User: The surface in question is a helical patch on a stress-response A/B barrel domain-containing protein from Sphingomonadaceae, and a nanobody covers it.

Target: MAVVAALGSSIIAGRAIAAGSGGRKQMVHHVFFWMKTPGRWTDVDKLIAGLETLRAIPEIRELRIGVPADTENRSVVDGSYGVSELMVFDTVEDQRRYQDHPIHKRFVESCGELWDRVVVYDSIDV

Starting nanobody: QVQLVESGGGSAQPGGSLRLSCAVSGSGFIIYEVGWFRQAPGKQRELVARIFAFTGRINYADSVKGRFTISRDNGWNTVYLQSNSLKPEDSAVYYCNVESLSPGTLDESDYWGQGTQVTVSS

Modelled complex:
């Protein structure tokens, strides 16, 4: 059948590797949270727990949750945020569906009092 | 629901040691904070030690710092309090506590065990 070794790459591409290759450009939704009360560690862990609930939203291809890493203190490193969220979506439209998803709205409603400022960097693959 | 069962309490001489355990079971919750509290007769319940589940930070009450160590197993199925250099003022009922979020509603809940008695002779 379409096992596909034939076209050099196309035979191999008959395996499902073609997904994610061939010009599909994903987007990264990268969010940084500054906590309303920075020294209150309960708030940090609660925000992280809330972010974990977002994994149930089907449009999210990847979710990484972090805190500032203990790397060398350099002027180009902004370690002043409390929590970071990195998400990957297949399309900009999928990110919009995530934004409108009931689970996301509940997260904002329940955890929004924990942060003071949010900065978002949305990028598309080149 | 979360269920918590403490064990390992008992009697000790001054300077002795006890290891308390808290068995954590249940499903449908996200734990973000686990701790040990204690309550002596006629006193209010007070924090002894706490682990923040995601960041791994640990807080100790000043009265136990350097003598008590909170820890957990790899799966968070058991949380421990290693209590060394025990003093009569450490006598109390010790309670395990878990703070959690419900994944569906994001409602906060805290859970408490039944307590285990620690008695240090004077």
């Amino acid at each position: 059948m379409a096992v596909v070794a034939a076209l050099g790459s196309s035979i191999i591409a008959g395996r499902a590797i073609a997904a994610g290759s061939g010009g599909r450009k994903q987007m990264v939704h990268h969010v940084f949270f500054w906590m309303k009360t920075p020294g209150r560690w309960t708030d940090v862990d609660k925000l992280i727990a809330g972010l974990e609930t977002l994994r149930a939203i089907p449009e999210i291809r990847e979710l990484r949750i972090g805190v500032p890493a203990d790397t060398e203190n350099r002027s180009v490193v902004d370690g002043s945020y409390g929590v970071s969220e990195l998400m990957v979506f297949d399309t900009v439209e999928d990110q919009r569906r995530y934004q409108d998803h009931p689970i996301h709205k509940r997260f904002v409603e329940s955890c929004g009092e924990l942060w003071d400022r949010v900065v978002v960097y949305d990028s598309i693959d080149v | 629901q979360v269920q918590l069962v403490e064990s390992g309490g008992g009697s000790a001489q001054p300077g002795g040691s006890l290891r308390l355990s808290c068995a954590v079971s249940g499903s449908g919750f996200i734990i973000y904070e686990v701790g040990w509290f204690r309550q002596a007769p006629g006193k209010q319940r007070e924090l002894v030690a706490r682990i923040f589940a995601f960041t791994g930070r640990i807080n100790y009450a000043d009265s136990v710092k350097g003598r008590f160590t909170i820890s957990r197993d790899n799966g968070w199925n058991t949380v421990y309090l290693q209590s060394n250099s025990l003093k009569p003022e450490d006598s109390a009922v010790y309670y395990c506590n878990v703070e959690s979020l419900s994944p569906g509603t994001l409602d906060e809940s805290d859970y408490w065990g039944q307590g285990t008695q620690v008695t240090v002779s004077s």

How do they meet?

Reply: All structures and binding effects here are predictions; none is measured. Numbering is sequential along each chain, not an antibody scheme. The nanobody's CDR1 and CDR2 loops cover the target's helical stretch from W41 to E52, with CDR2 hydrogen-bonding to D45. CDR3 reaches the target's K46, T53 and a further helical stretch around R106.

User: Do the nanobody substitutions F29V and I58T together raise, lower or preserve binding?

Reply: They raise predicted binding greatly, and this becomes the working design. Position 29 in CDR1 and position 58 in CDR2 make no lasting target contact before or after, so contacts don't explain the gain, and neither substitution can take the credit alone.

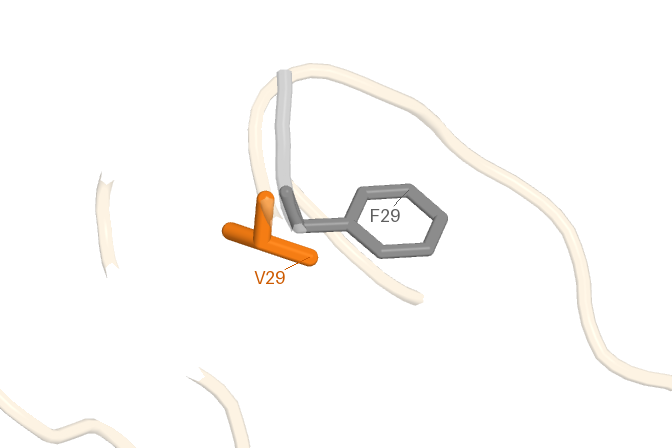
F29V, with no target residue near enough to draw; close-ups show old side chains in gray, new ones in orange and target residues in blue. Only one of the repeated predictions is pictured each time, with dashes for its possible hydrogen bonds; some don't hold up in repeat predictions, and the text doesn't count them.

User: Could F52L with A53N, both in CDR2, cost the binder some grip?

Reply: No, the predicted grip stays about as before, and the working design stands. Leucine lies against the target's W41, T42 and D45 just as phenylalanine does, suggesting these contacts need no aromatic ring. Position 53 goes from grazing the target's D45 to a backbone hydrogen bond with it, without evident benefit.

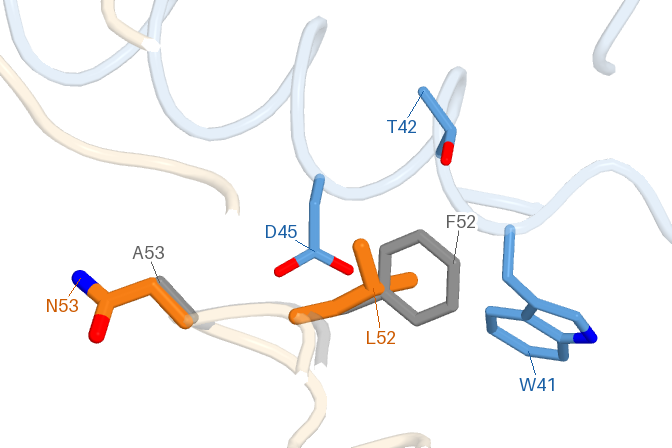
F52L and A53N beside target W41, T42 and D45.

User: Does the variant with E33I and R57L hold on more tightly?

Reply: Seemingly not; its predicted grip loosens sharply, so it is dropped. In CDR1, isoleucine cannot make the glutamate's hydrogen bond to target T42 and loses steady contact altogether. In CDR2, leucine still meets target W41, as arginine does. Binder I30 also leaves target A49, and binder E108 no longer nestles against target K46. The binder may be seated differently, but either substitution could be responsible.

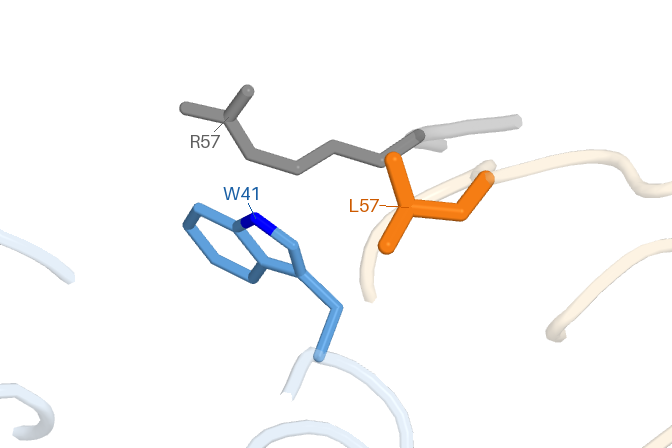
R57L beside target W41.

User: How would you classify Y32F for affinity: enhancing, neutral or detrimental?

Reply: Neutral in the model, so tyrosine stays. Either ring at this CDR1 position rests on the target's D45, K46 and A49, which suggests the hydroxyl adds little. A backbone hydrogen bond appears between binder G104 and target R106 without changing the outcome.

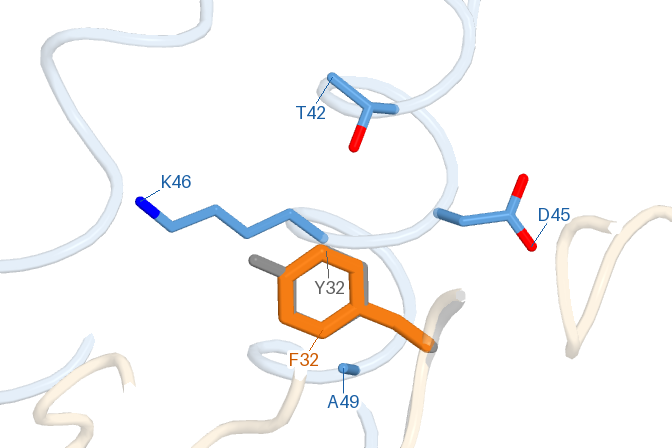
Y32F with target T42, D45, K46 and A49, the old binder laid onto the new pose.

User: What do Y32E, T55N and R57L together do to binding?

Reply: They lower predicted binding greatly and are discarded. The variant cannot be placed reliably, so its contacts are unknown. It trades the binder's Y32 ring for a negative charge near target D45, alters T55, which hydrogen-bonds to that aspartate, and shortens R57 beside target W41. Charge repulsion is plausible, but no single cause is isolated.

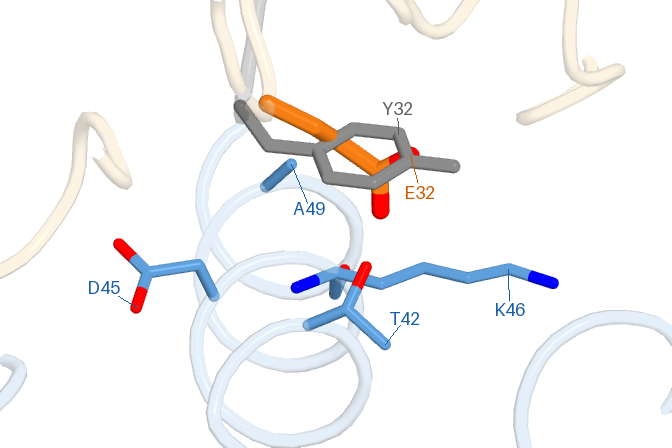
Y32E with target T42, D45, K46 and A49, the variant laid onto the earlier design's pose.

User: Could F54E with L101I loosen the grip?

Reply: Yes, the predicted grip loosens drastically, with no trustworthy pose, and the working design stays. The binder's F54 in CDR2 spreads across target D45, I48, A49 and E52. A glutamate there would probably cover the nonpolar residues poorly and repel the acidic ones. The reshaping of CDR3's L101, which touches target K46 and A49, may contribute too.

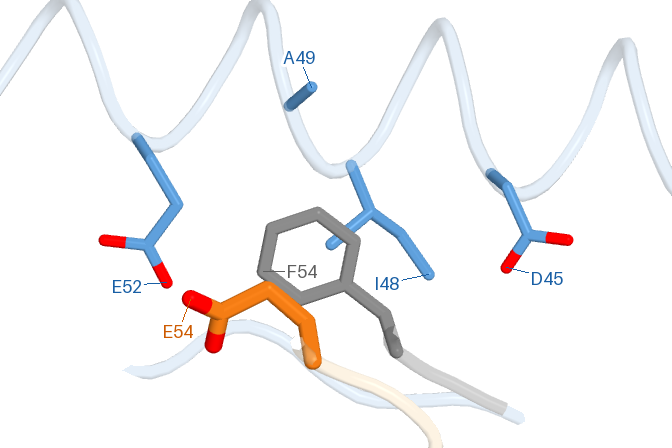
F54E among target D45, I48, A49 and E52.

User: Is the hold tighter with F52H and T105Y?

Reply: Seemingly not; it is predicted to be far weaker, and neither is kept. Histidine puts a more polar ring where phenylalanine meets target W41, T42 and D45. Tyrosine adds bulk in CDR3, where threonine's backbone hydrogen-bonds to target R106. With the pose uncertain, the cause remains open.

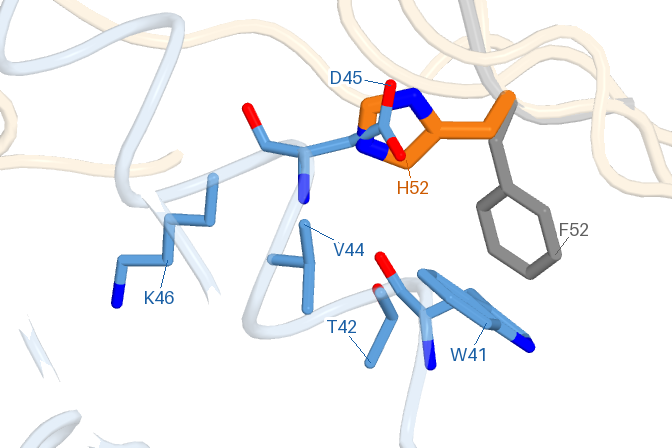
F52H near target W41, T42 and D45, the variant laid onto the earlier design's pose.

User: Is F52G enhancing, neutral or detrimental?

Reply: Enhancing, by prediction, and it joins the working design. Glycine gives up the ring's contacts and only brushes target W41 and D45, but the binder's R50 and N59 now reach W41. Removing the ring may let that tryptophan settle against them. The gain comes even though binder E33 trades its hydrogen bond to target T42 for simple contact, and binder L101 loses touch with target K46.

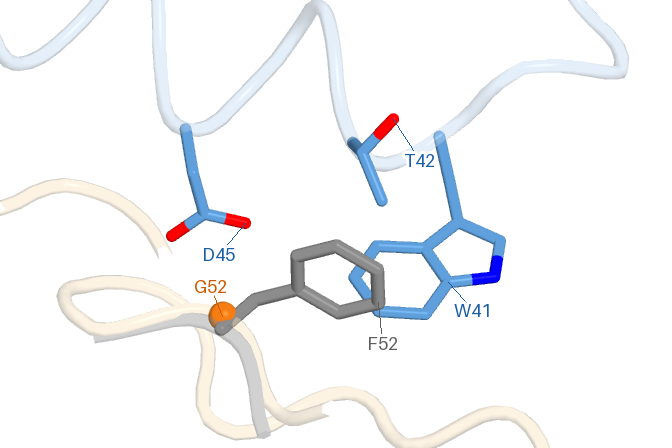
F52G beside target W41, T42 and D45.

User: Do E33V, R50I and P103E raise, lower or preserve binding?

Reply: They raise predicted binding, and all three carry forward. Valine takes over the contact with target T42, and isoleucine, in CDR2, the one with target W41. Nonpolar side chains may suit the threonine's methyl group and the tryptophan's ring better than charged ones, which are costly to bury. Position 103 in CDR3 only skims target T53 either way. The individual contributions are unresolved.

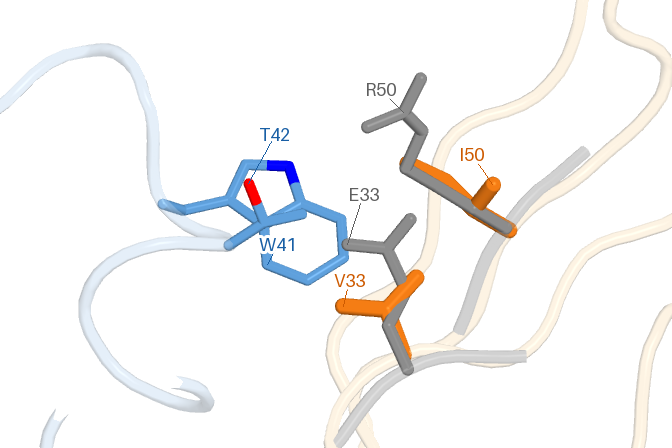
R50I and E33V beside target W41 and T42.

User: Might G52Q with F54L cost some grip?

Reply: Yes, a great deal in the model, so both are rejected. Glutamine adds a polar side chain near target W41 and D45, while leucine removes the ring covering target I48 and A49. Either could disturb the fit, and no dependable pose emerges to distinguish them.

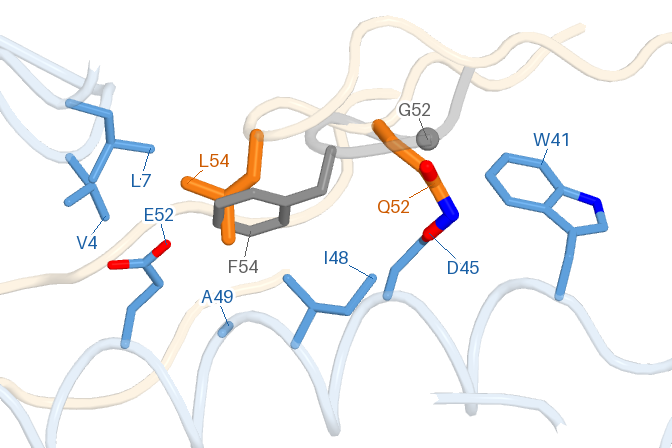
F54L and G52Q with target W41, D45, I48, A49 and E52.

User: Does G52I alone hold on more tightly?

Reply: Seemingly not; the predicted grip is far looser, and glycine stays. The model finds no convincing placement. Isoleucine branches next to the backbone, so it might strain the loop or crowd target W41 and D45, which glycine hardly reaches.

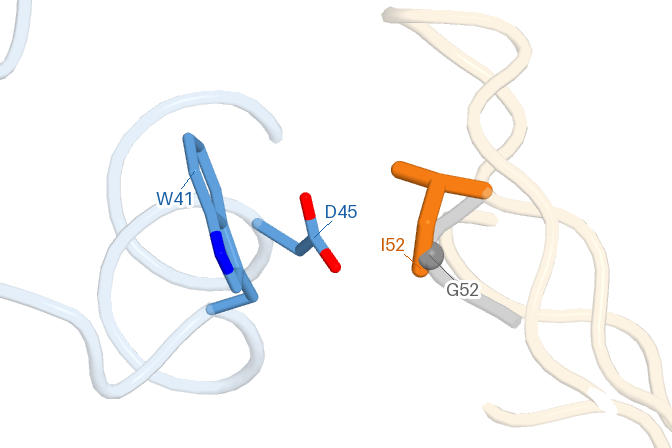
G52I beside target W41 and D45.

User: How does G52Y classify?

Reply: Detrimental to predicted affinity, though less severely, and it is not adopted. Tyrosine restores ring contacts with target W41, T42 and D45, while binder I50 and N59 lose W41. This mirrors F52G and supports the idea that a ring here keeps the tryptophan from those partners. Size cannot be the whole story, since the smaller isoleucine fares worse.

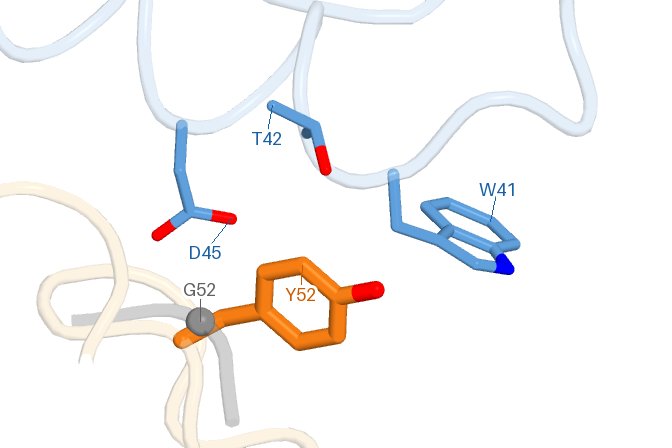
G52Y beside target W41, T42 and D45.

User: Which way does R57Y move binding?

Reply: It roughly preserves predicted binding, so arginine remains. Both side chains lie against target W41. Each offers a flat group suited to a tryptophan ring, and the positive charge seems dispensable.

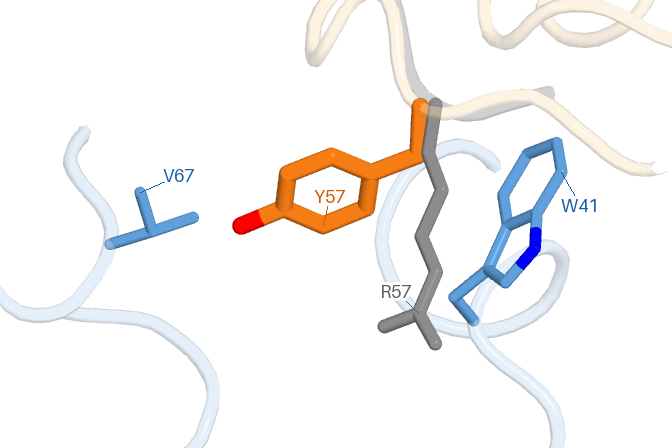
R57Y with target W41 and V67.

User: Could T55Q with L101Y weaken the hold?

Reply: Yes, the predicted hold weakens, and the pair is set aside. Glutamine keeps threonine's hydrogen bonding to target D45 and also reaches V44. Tyrosine keeps leucine's contacts with target K46 and A49 and extends to G50 and C111. These added contacts don't explain the decline; wider coverage need not mean a better fit.

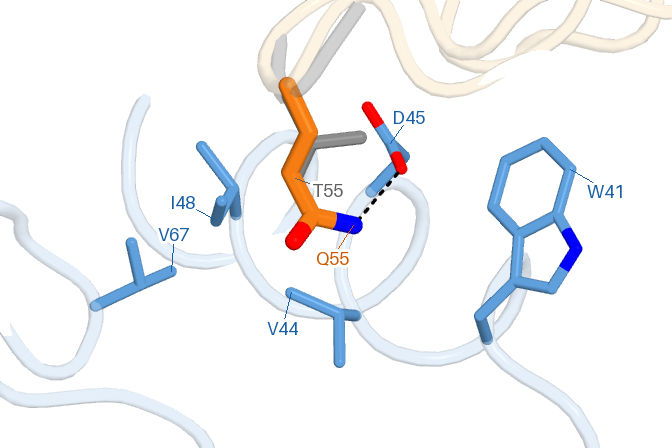
T55Q with target W41, V44, D45 and I48.

User: On the current working design, does Y32F give a tighter hold?

Reply: Seemingly not; the predicted grip stays similar, and tyrosine is retained. Phenylalanine again covers target D45, K46 and A49, although binder E108 sits less snugly against K46. The hydroxyl looks optional in both backgrounds.

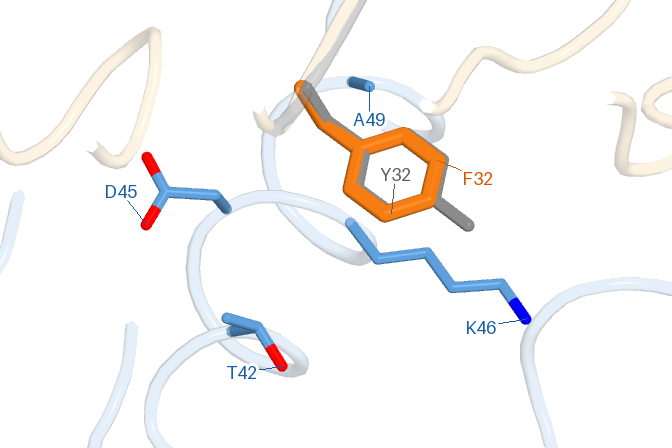
Y32F beside target T42, D45, K46 and A49.

User: Are A53I and E108D together enhancing, neutral or detrimental?

Reply: Neutral in the prediction, leaving the working design unchanged. Position 53 hydrogen-bonds to target D45 through its backbone, which isoleucine also supplies. In CDR3, the shorter aspartate keeps glutamate's contact and salt bridge with target K46, so either acid appears able to reach it.

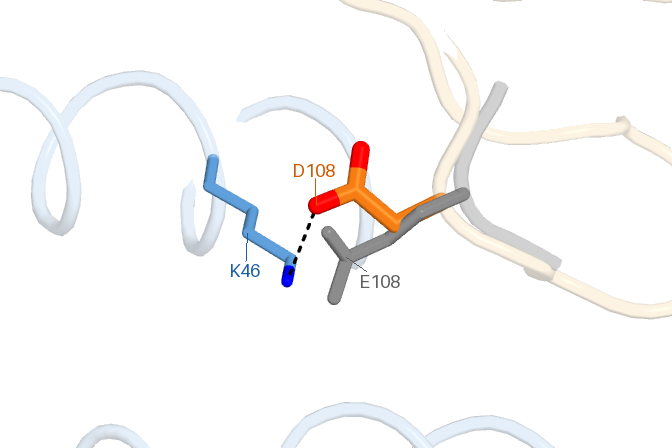
E108D beside target K46.

User: Do G52D and G104S raise, lower or preserve binding?

Reply: They lower predicted binding steeply and are left out. Unlike glycine, aspartate presses against target W41, T42 and D45, bringing its negative charge close to that of D45. Serine keeps CDR3's backbone hydrogen bond to target R106. Repulsion is the likelier explanation, though the substitutions are not separated.

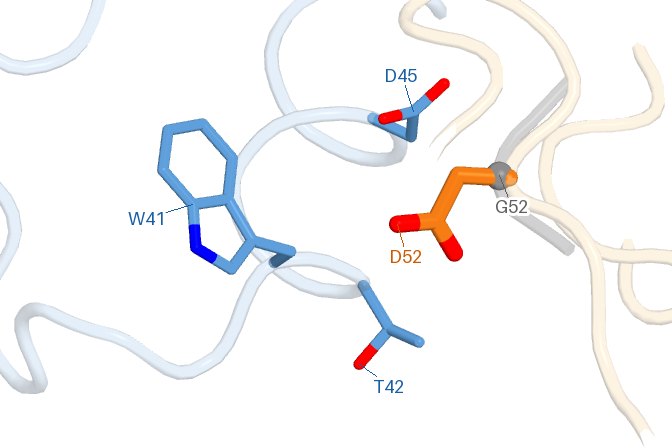
G52D beside target W41, T42 and D45.

User: Could Y32Q, V33L and A53D cost the binder some grip?

Reply: Yes, the predicted grip loosens, and none is kept. Glutamine retains target K46 and A49 but loses tyrosine's contact with D45. Leucine reaches beyond target T42 to D45, and aspartate keeps alanine's backbone hydrogen bond to D45. Binder F54 loses its close fit against that residue, and target K46 leaves binder E108 for a salt bridge with binder E99. This rearrangement may account for the loss, but it cannot be traced to one substitution.

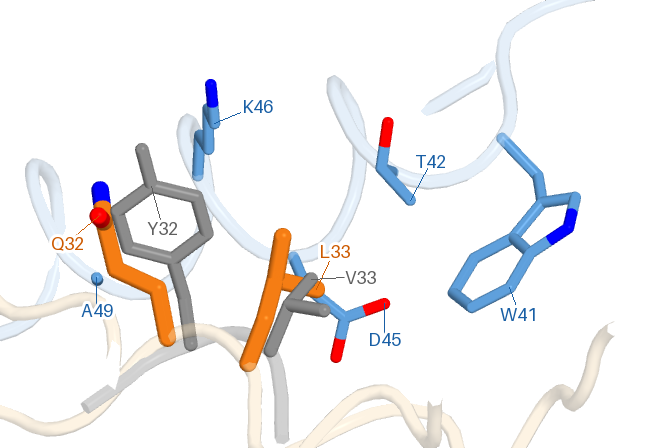
Y32Q and V33L with target W41, T42, D45, K46 and A49.

User: Which design is best overall?

Reply: The one carrying F29V, E33V, R50I, F52G, I58T and P103E. It is predicted to bind far better than the starting nanobody, with a confidently modelled interface.

Final nanobody: QVQLVESGGGSAQPGGSLRLSCAVSGSGVIIYVVGWFRQAPGKQRELVAIIGAFTGRTNYADSVKGRFTISRDNGWNTVYLQSNSLKPEDSAVYYCNVESLSEGTLDESDYWGQGTQVTVSS

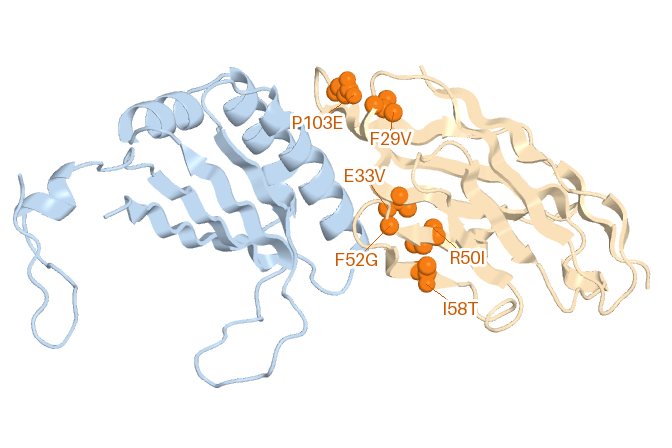
The whole final complex, target in pale blue and binder in pale orange, with side chains that differ from the start as orange spheres.

User: What does this target want from a binder?

Reply: The predictions favor a CDR2 that hydrogen-bonds to target D45 through binder positions 53 to 55, with F54 covering target I48 and A49. They favor glycine at binder position 52, apparently leaving room for target W41 to meet binder I50, N59 and an arginine or tyrosine at 57.

In CDR1, the favored arrangement has an aromatic ring at 32 over target D45, K46 and A49, with V33 against target T42. In CDR3, it has L101 beside target K46 and A49, an acid at 108 paired with K46, and G104 and L106 meeting target R106. Binder V29 and T58 are worth keeping as a pair, although neither makes steady contact.

The predictions discourage refilling binder position 52. With less certainty, because those substitutions come in combinations, they also discourage losing the ring at 32 or 54 and placing acidic side chains close to target D45.